Q: How can a small helical binder grip a surface that mixes rigid prolines, aromatic rings, exposed backbone and scattered charges? The target is a cupin domain from Paludibacterium, and the binder has 86 residues.

Target: MQTINVFYPPPGTFDLQAGIHIAALACCGALTFYLTDIPPHGSVNAHSHRQGDEIYLILNGEGCLYSQAQGTATLSTPLRAGDLLRIPSGHAHQLVNLGEQPLRLLFVCPNSHLSHDRIMHPNLRDPIP

Starting binder: SFVAGLSPEQRELYDKFEVAADALQDLSNQLQAIQNAMVAANGGVELKGERRRKYLATYKRINEIRAIMEANGMLEIGEMEKEAAQ

Predicted complex (target, then binder):
Amino acid sequence: MQTINVFYPPPGTFDLQAGIHIAALACCGALTFYLTDIPPHGSVNAHSHRQGDEIYLILNGEGCLYSQAQGTATLSTPLRAGDLLRIPSGHAHQLVNLGEQPLRLLFVCPNSHLSHDRIMHPNLRDPIP
Amino acid sequence: SFVAGLSPEQRELYDKFEVAADALQDLSNQLQAIQNAMVAANGGVELKGERRRKYLATYKRINEIRAIMEANGMLEIGEMEKEAAQ
Repeated sequence: MQTINVFYPPPGTFDLQAGIHIAALACCGALTFYLTDIPPHGSVNAHSHRQGDEIYLILNGEGCLYSQAQGTATLSTPLRAGDLLRIPSGHAHQLVNLGEQPLRLLFVCPNSHLSHDRIMHPNLRDPIP
Repeated sequence: SFVAGLSPEQRELYDKFEVAADALQDLSNQLQAIQNAMVAANGGVELKGERRRKYLATYKRINEIRAIMEANGMLEIGEMEKEAAQ
């Protein structure tokens, strides 16, 4: 078995649809652990998944998760280092880095969420002046 | 194969997509390298000084290329390739 240090992740892939660089870390059953950095004032493009929840764990920085369950108003949830969040399937979500430092997070999901089980949505975030 | 099934118009777009996607991957690797250098130097992920300027300039370039790809329909052909690979 090999260790992976989340502060020295393996090489990743730029995910064109999500708009972020993603490094795969490890699998545990049906779930894969991924690492990403969202640059200052950057964001993940808004999306949802039909099956399976996601876990976000903020490792460094701070930001805001914009989310929307079908038929409801968009919610904003502030996040900072140490916060863990479960995103239920079907909820559109968009993580935004409102800070001046990279927002680093571990996220956990089925690998299908990065491929055929990803539905793109219009922006959920408010415009930043 | 995926490429063999493309029309001439799709093939021209795919060739441009490949060039742009490679550029994005290279720039994204540069962002990760800058981040790793900051961790090694400071024991954390905090961007400072010249490394911060280089990081933000690289990210700006990524966004410029992404905007061009989106305006020219390149994201769609990339998703088609990804779907075909499954």

A: It has to cover nonpolar patches while giving buried polar groups hydrogen-bond partners. All structures and binding effects here are computed, and only experiments could confirm them. Each mutant is compared with the reference, the best design so far, and its mutations carry forward only if it does better.

Q: Do Q to P at binder position 25 and E to R at 46 improve or worsen binding?

A: They worsen predicted binding. In helix 1, Q25 hydrogen-bonds to the backbone of target G12 and F14. Proline cannot donate those bonds and may distort the helix, and the pose shifts. Loop residue 46 also loses most of its contact with target Q101.

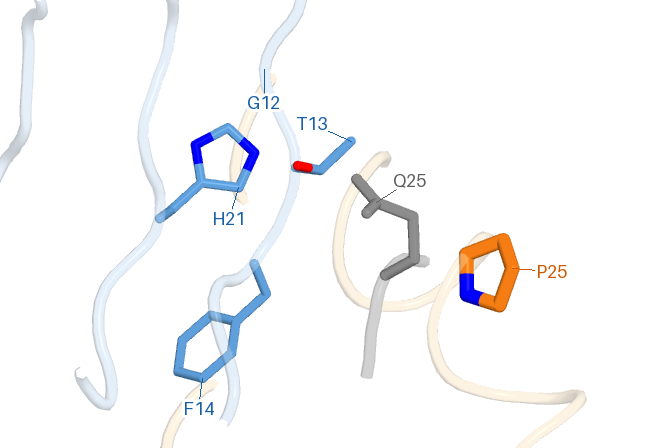
Q to P at position 25 near target G12 and F14, with the old side chain gray, the new orange and target residues blue. Here and below, any dashes link polar atoms that lie close in one sampled model; some don't hold up in repeat predictions, and the text doesn't count them.

Q: With L to A at 24 and Q to W at 25, does the mutant bind more tightly than the reference?

A: No, far less tightly, by prediction. No reliable pose emerges. Alanine probably gives up L24's contact with target F14, while bulky tryptophan may not reproduce Q25's hydrogen bonds.

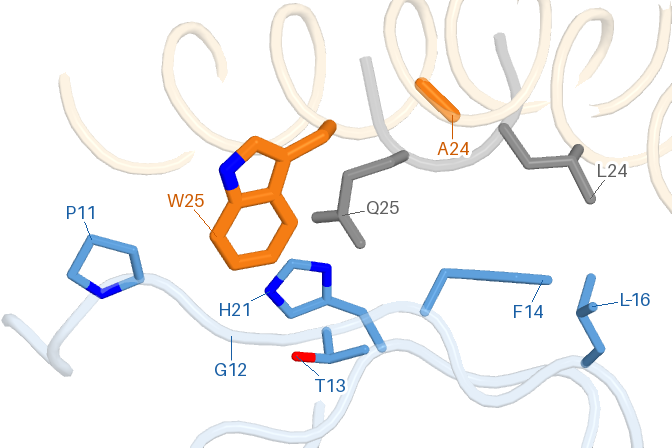
L to A at 24 and Q to W at 25, overlaid on the reference pose near target T13 and F14.

Q: Do Y to D at 55 and Y to M at 59 weaken or strengthen binding?

A: They weaken it greatly in the model, leaving the pose uncertain. These helix 2 tyrosines together cover target P39, P40, G42 and P102. Aromatic faces suit proline rings, so losing both plausibly undoes that patch.

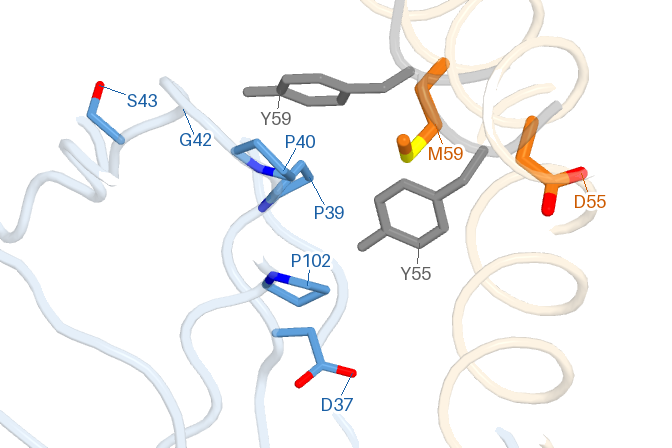
Y to D at 55 and Y to M at 59, overlaid on the reference pose near target P39, P40 and P102.

Q: How do you rate S to N at 28 with L to I at 75?

A: Harmful, the prediction suggests. S28 hydrogen-bonds to target H21, whereas the larger asparagine bonds to target F14's backbone. I75 only grazes target L16, which leucine rests against. The pose shifts, and either mutation could be responsible.

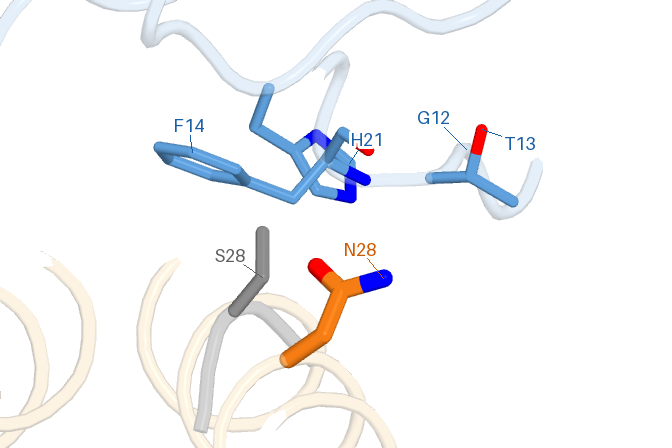
S to N at 28, with target T13, F14 and H21.

Q: Does I to M at 62 improve or worsen binding?

A: It improves predicted binding, and this mutant becomes the reference. Both side chains lie against target F14, so the contacts alone don't explain the gain. Flexible, unbranched methionine may fit the ring better.

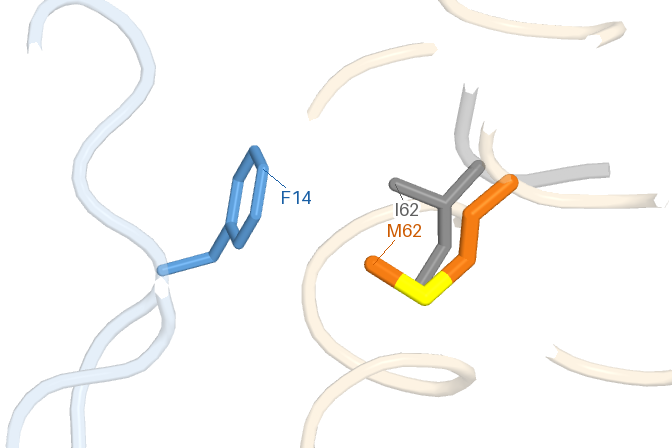
I to M at 62, beside target F14.

Q: Do F to R at 17 and Q to E at 25 give tighter binding?

A: Yes, tighter in the model, and both carry forward. R17 retains little of phenylalanine's contact with target L16. E25 stays against target T13 but loses its backbone hydrogen bonds. Meanwhile, binder N29 meets target P11, bonds to target G12's backbone and replaces binder S28 as hydrogen-bond partner to target H21. That network may outweigh the losses.

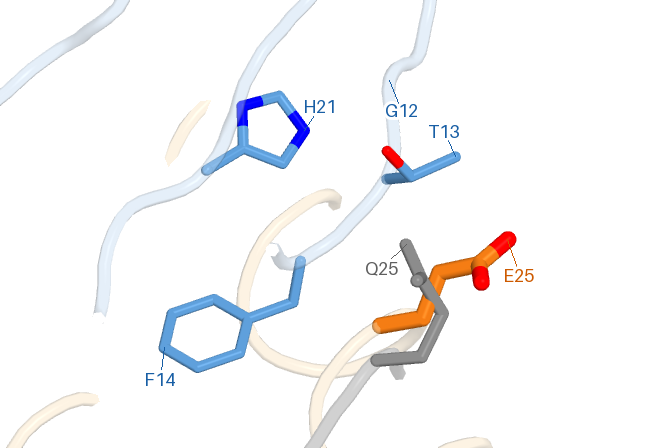
Q to E at 25, with target G12, T13, F14 and H21.

Q: Do S to L at 28 and N to Q at 29 weaken or strengthen binding?

A: They sharply weaken computed binding, with no dependable pose. Leucine may crowd target H21, and glutamine's extra carbon may carry the amide past N29's partners.

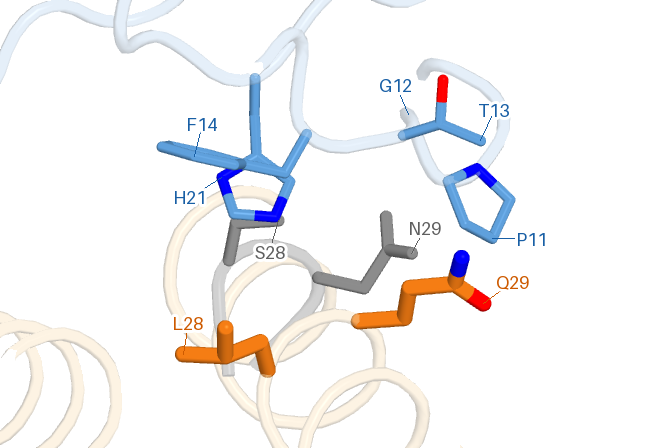
S to L at 28 and N to Q at 29, with target P11, G12 and H21.

Q: How does G to A at 78 rate?

A: Neutral by prediction, so glycine stays. The added methyl in helix 3 just brushes target L16, while binder Y55 loses contact with target P40.

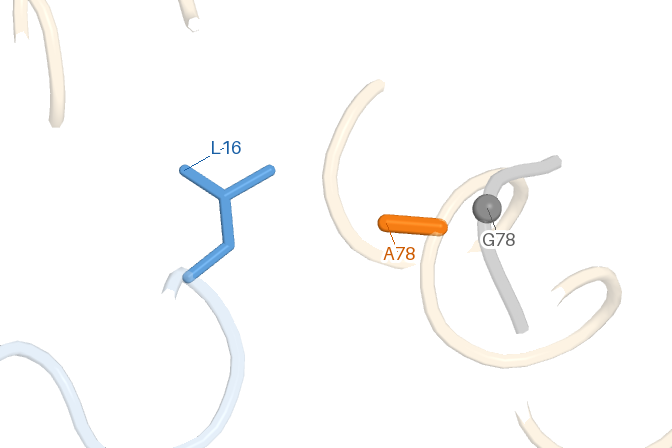
G to A at 78, near target L16.

Q: Is binding better or worse with R to E at 17 and S to P at 28?

A: Much worse, as modelled, and the binder has no convincing placement. R17 makes little contact to begin with, but S28 sits against target H21, where proline probably disrupts helix 1. The charge reversal may also contribute.

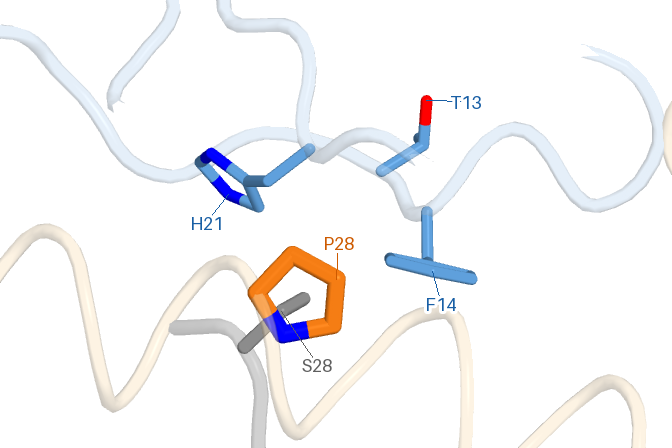
S to P at 28, overlaid on the reference pose near target F14 and H21.

Q: Does the mutant with Q to T at 35 and V to I at 45 bind more tightly?

A: Yes, it is predicted to, and it becomes the reference. Q35 hydrogen-bonds to target D37, whereas T35 bonds to target R104. In the binder's loop, V45 hardly reaches target N60, but the longer isoleucine nestles against target F7, N60, P102 and R104. Better filling, the new bond or both could explain the gain.

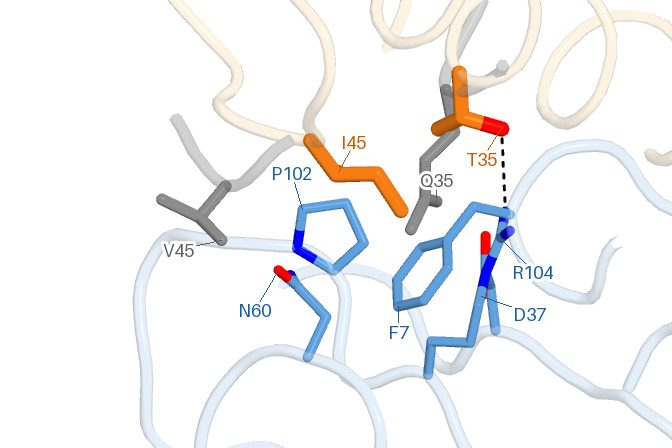
Q to T at 35 and V to I at 45, with target F7, D37, N60, P102 and R104.

Q: Do L to G at 47 and L to H at 75 weaken or strengthen binding?

A: They weaken modelled binding. L47 covers target P40 and P102, and its backbone bonds to target Q101. Glycine loses all of this, perhaps loosening the loop, since binder I45 also leaves target F7 and N60. H75 loses a marginal contact with target L16.

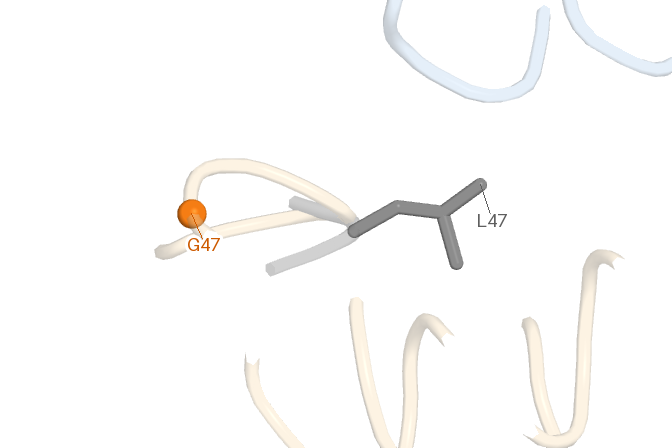
L to G at 47, with the old binder overlaid on the new pose and no target residue close enough to draw.

Q: How would you rate E to Y at 25 with E to L at 46?

A: Most likely neutral, the model says, so neither is kept. Tyrosine rests on target T13 as glutamate does, and position 46 still only skims target Q101.

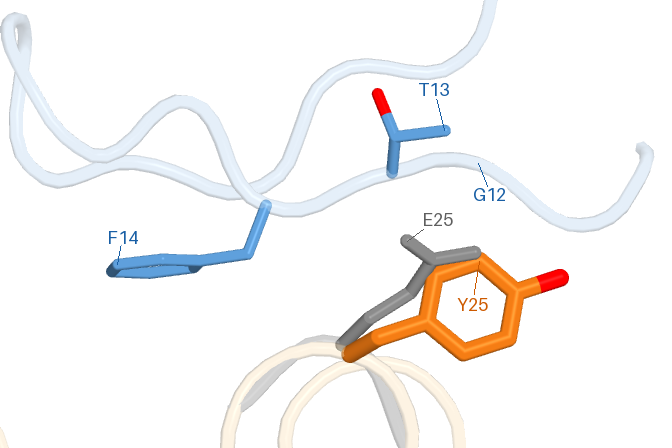
E to Y at 25, with target G12, T13 and F14.

Q: Does R to E at 66 improve or worsen binding?

A: Neither; the prediction looks neutral, and arginine stays. Glutamate keeps contact with target F14 but loses target G19, while binder E79 gains a hydrogen bond to target Q17. Charge seems to matter little here.

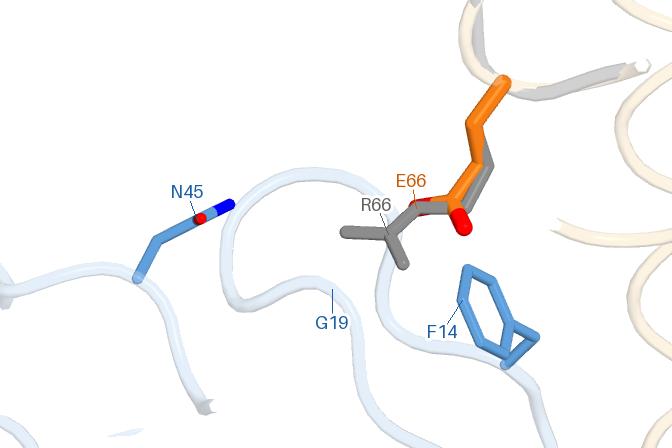
R to E at 66, with target F14, G19 and N45.

Q: Does R to H at 17 make binding tighter?

A: No, it is expected to be looser. Both residues only graze target L16, so the cause may be indirect. Despite new hydrogen bonds elsewhere, binder N29 loses target P11 and G12, and binder Q32 loses target P9.

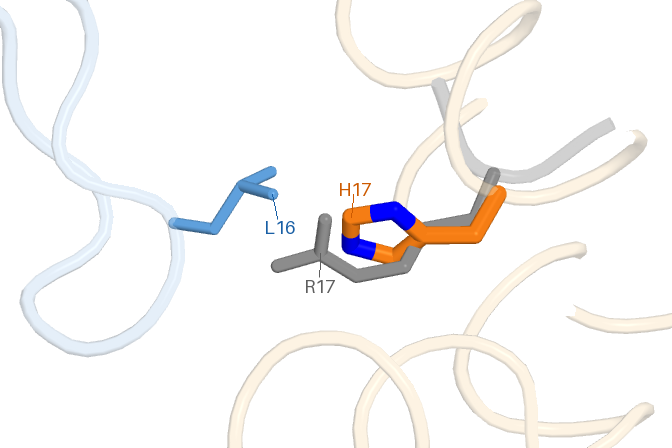
R to H at 17, near target L16.

Q: Do N to D at 29 and T to Q at 35 weaken or strengthen binding?

A: They weaken predicted binding greatly. Aspartate lacks asparagine's hydrogen-bond donor, which may explain why the bonds to target G12 and H21 disappear. Q35 returns to target D37, giving up threonine's bond to target R104, so the blame may be shared.

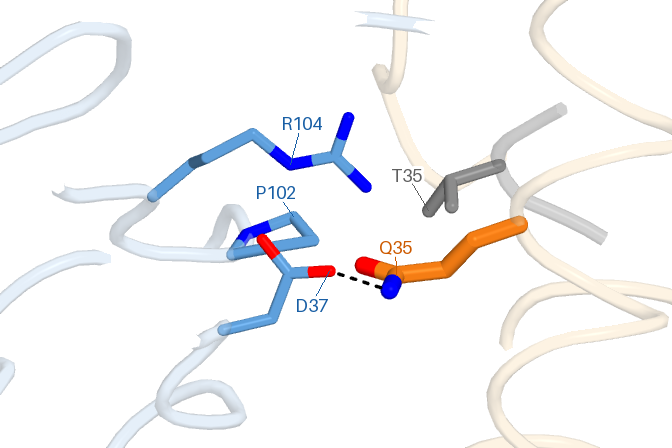
T to Q at 35, with target D37, P102 and R104.

Q: What is your rating of N to S at 29 with Y to W at 55?

A: Harmful, according to the model. Serine loses N29's contacts, probably because it is too short, although binder S28 takes over bonding to target G12 and H21. Tryptophan keeps target P39 but trades target P40 and P102 for D37.

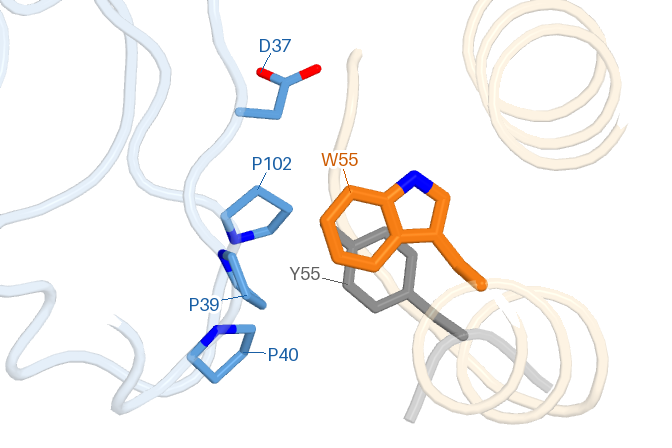
Y to W at 55, with target D37, P39, P40 and P102.

Q: Do R to K at 17 and L to I at 31 improve or worsen binding?

A: They worsen computed binding severely. Only faint contacts, with target L16 and P39 respectively, vanish directly, but binder N29 also loses its whole network. Isoleucine's branching near the backbone may unsettle helix 1, though lysine's part is not isolated.

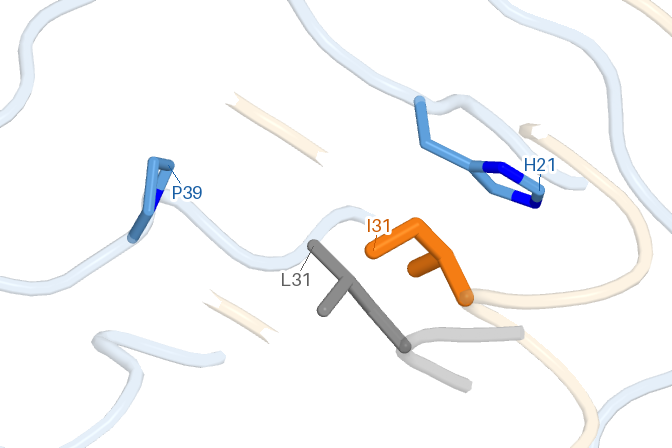
L to I at 31, with target H21 and P39.

Q: With R to K at 66, is binding tighter than in the reference?

A: No, about as tight by prediction, so the reference stands. Lysine keeps target F14 and loses target G19, as glutamate does. The carbon stem common to all three side chains may be enough.

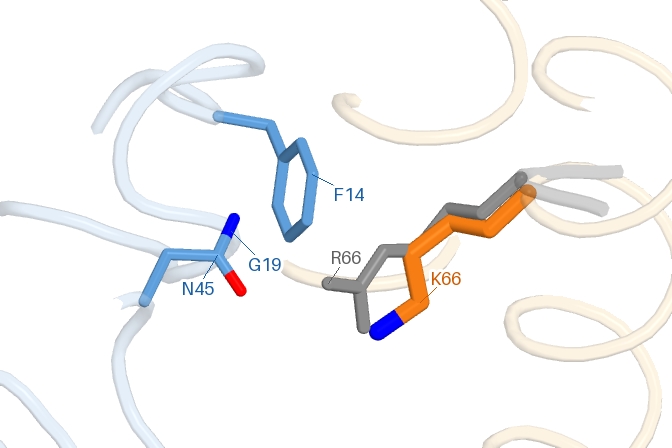
R to K at 66, with target F14, G19 and N45.

Q: Do Y to D at 55 and K to D at 82 weaken or strengthen binding?

A: They weaken it drastically in the prediction, which gives no trustworthy pose. D82 could relieve K82's repulsion with target R118, but D55 replaces a ring with a charge against target P39, P40 and P102, probably at greater cost.

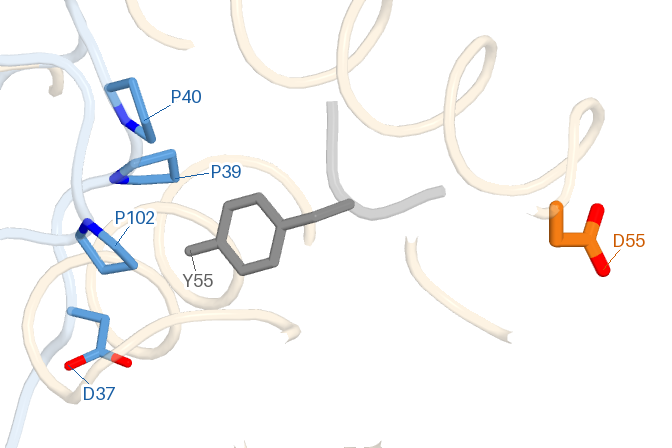
Y to D at 55, overlaid on the reference pose near target D37, P39, P40 and P102.

Q: Which design is best overall?

A: The one with F to R at 17, Q to E at 25, Q to T at 35, V to I at 45 and I to M at 62. It is predicted to bind far better than the start, with a confidently modelled interface.

Final binder: SFVAGLSPEQRELYDKREVAADALEDLSNQLQAITNAMVAANGGIELKGERRRKYLATYKRMNEIRAIMEANGMLEIGEMEKEAAQ

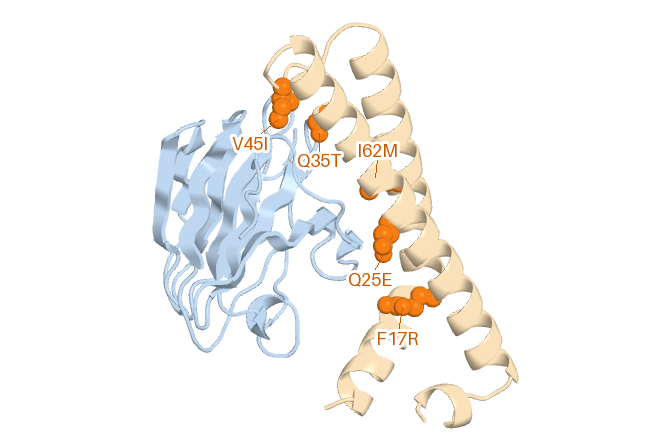
The final complex, with the target pale blue, the binder pale orange and side chains that differ from the start as orange spheres.

Q: What does this target want from a binder?

A: The predictions favor nonpolar cover for the target's rings: binder Y55, Y59 and L47 over the patch of target P39, P40 and P102, binder I45 beside target F7, and binder L24 and flexible M62 against target F14. They also favor closely fitted polar residues, with a small serine at 28, asparagine at 29 bridging target G12 and H21, and threonine at 35 bonding to target R104. Most of these preferences are inferred from paired mutations.

Binder positions 25, 46, 66 and 78 tolerate some variation, while arginine is preferred to histidine at 17 despite its scant contact. The predictions argue against prolines in helix 1, larger residues at 28, aspartate at 55, glycine at 47, and even conservative changes that pull N29 away from its partners.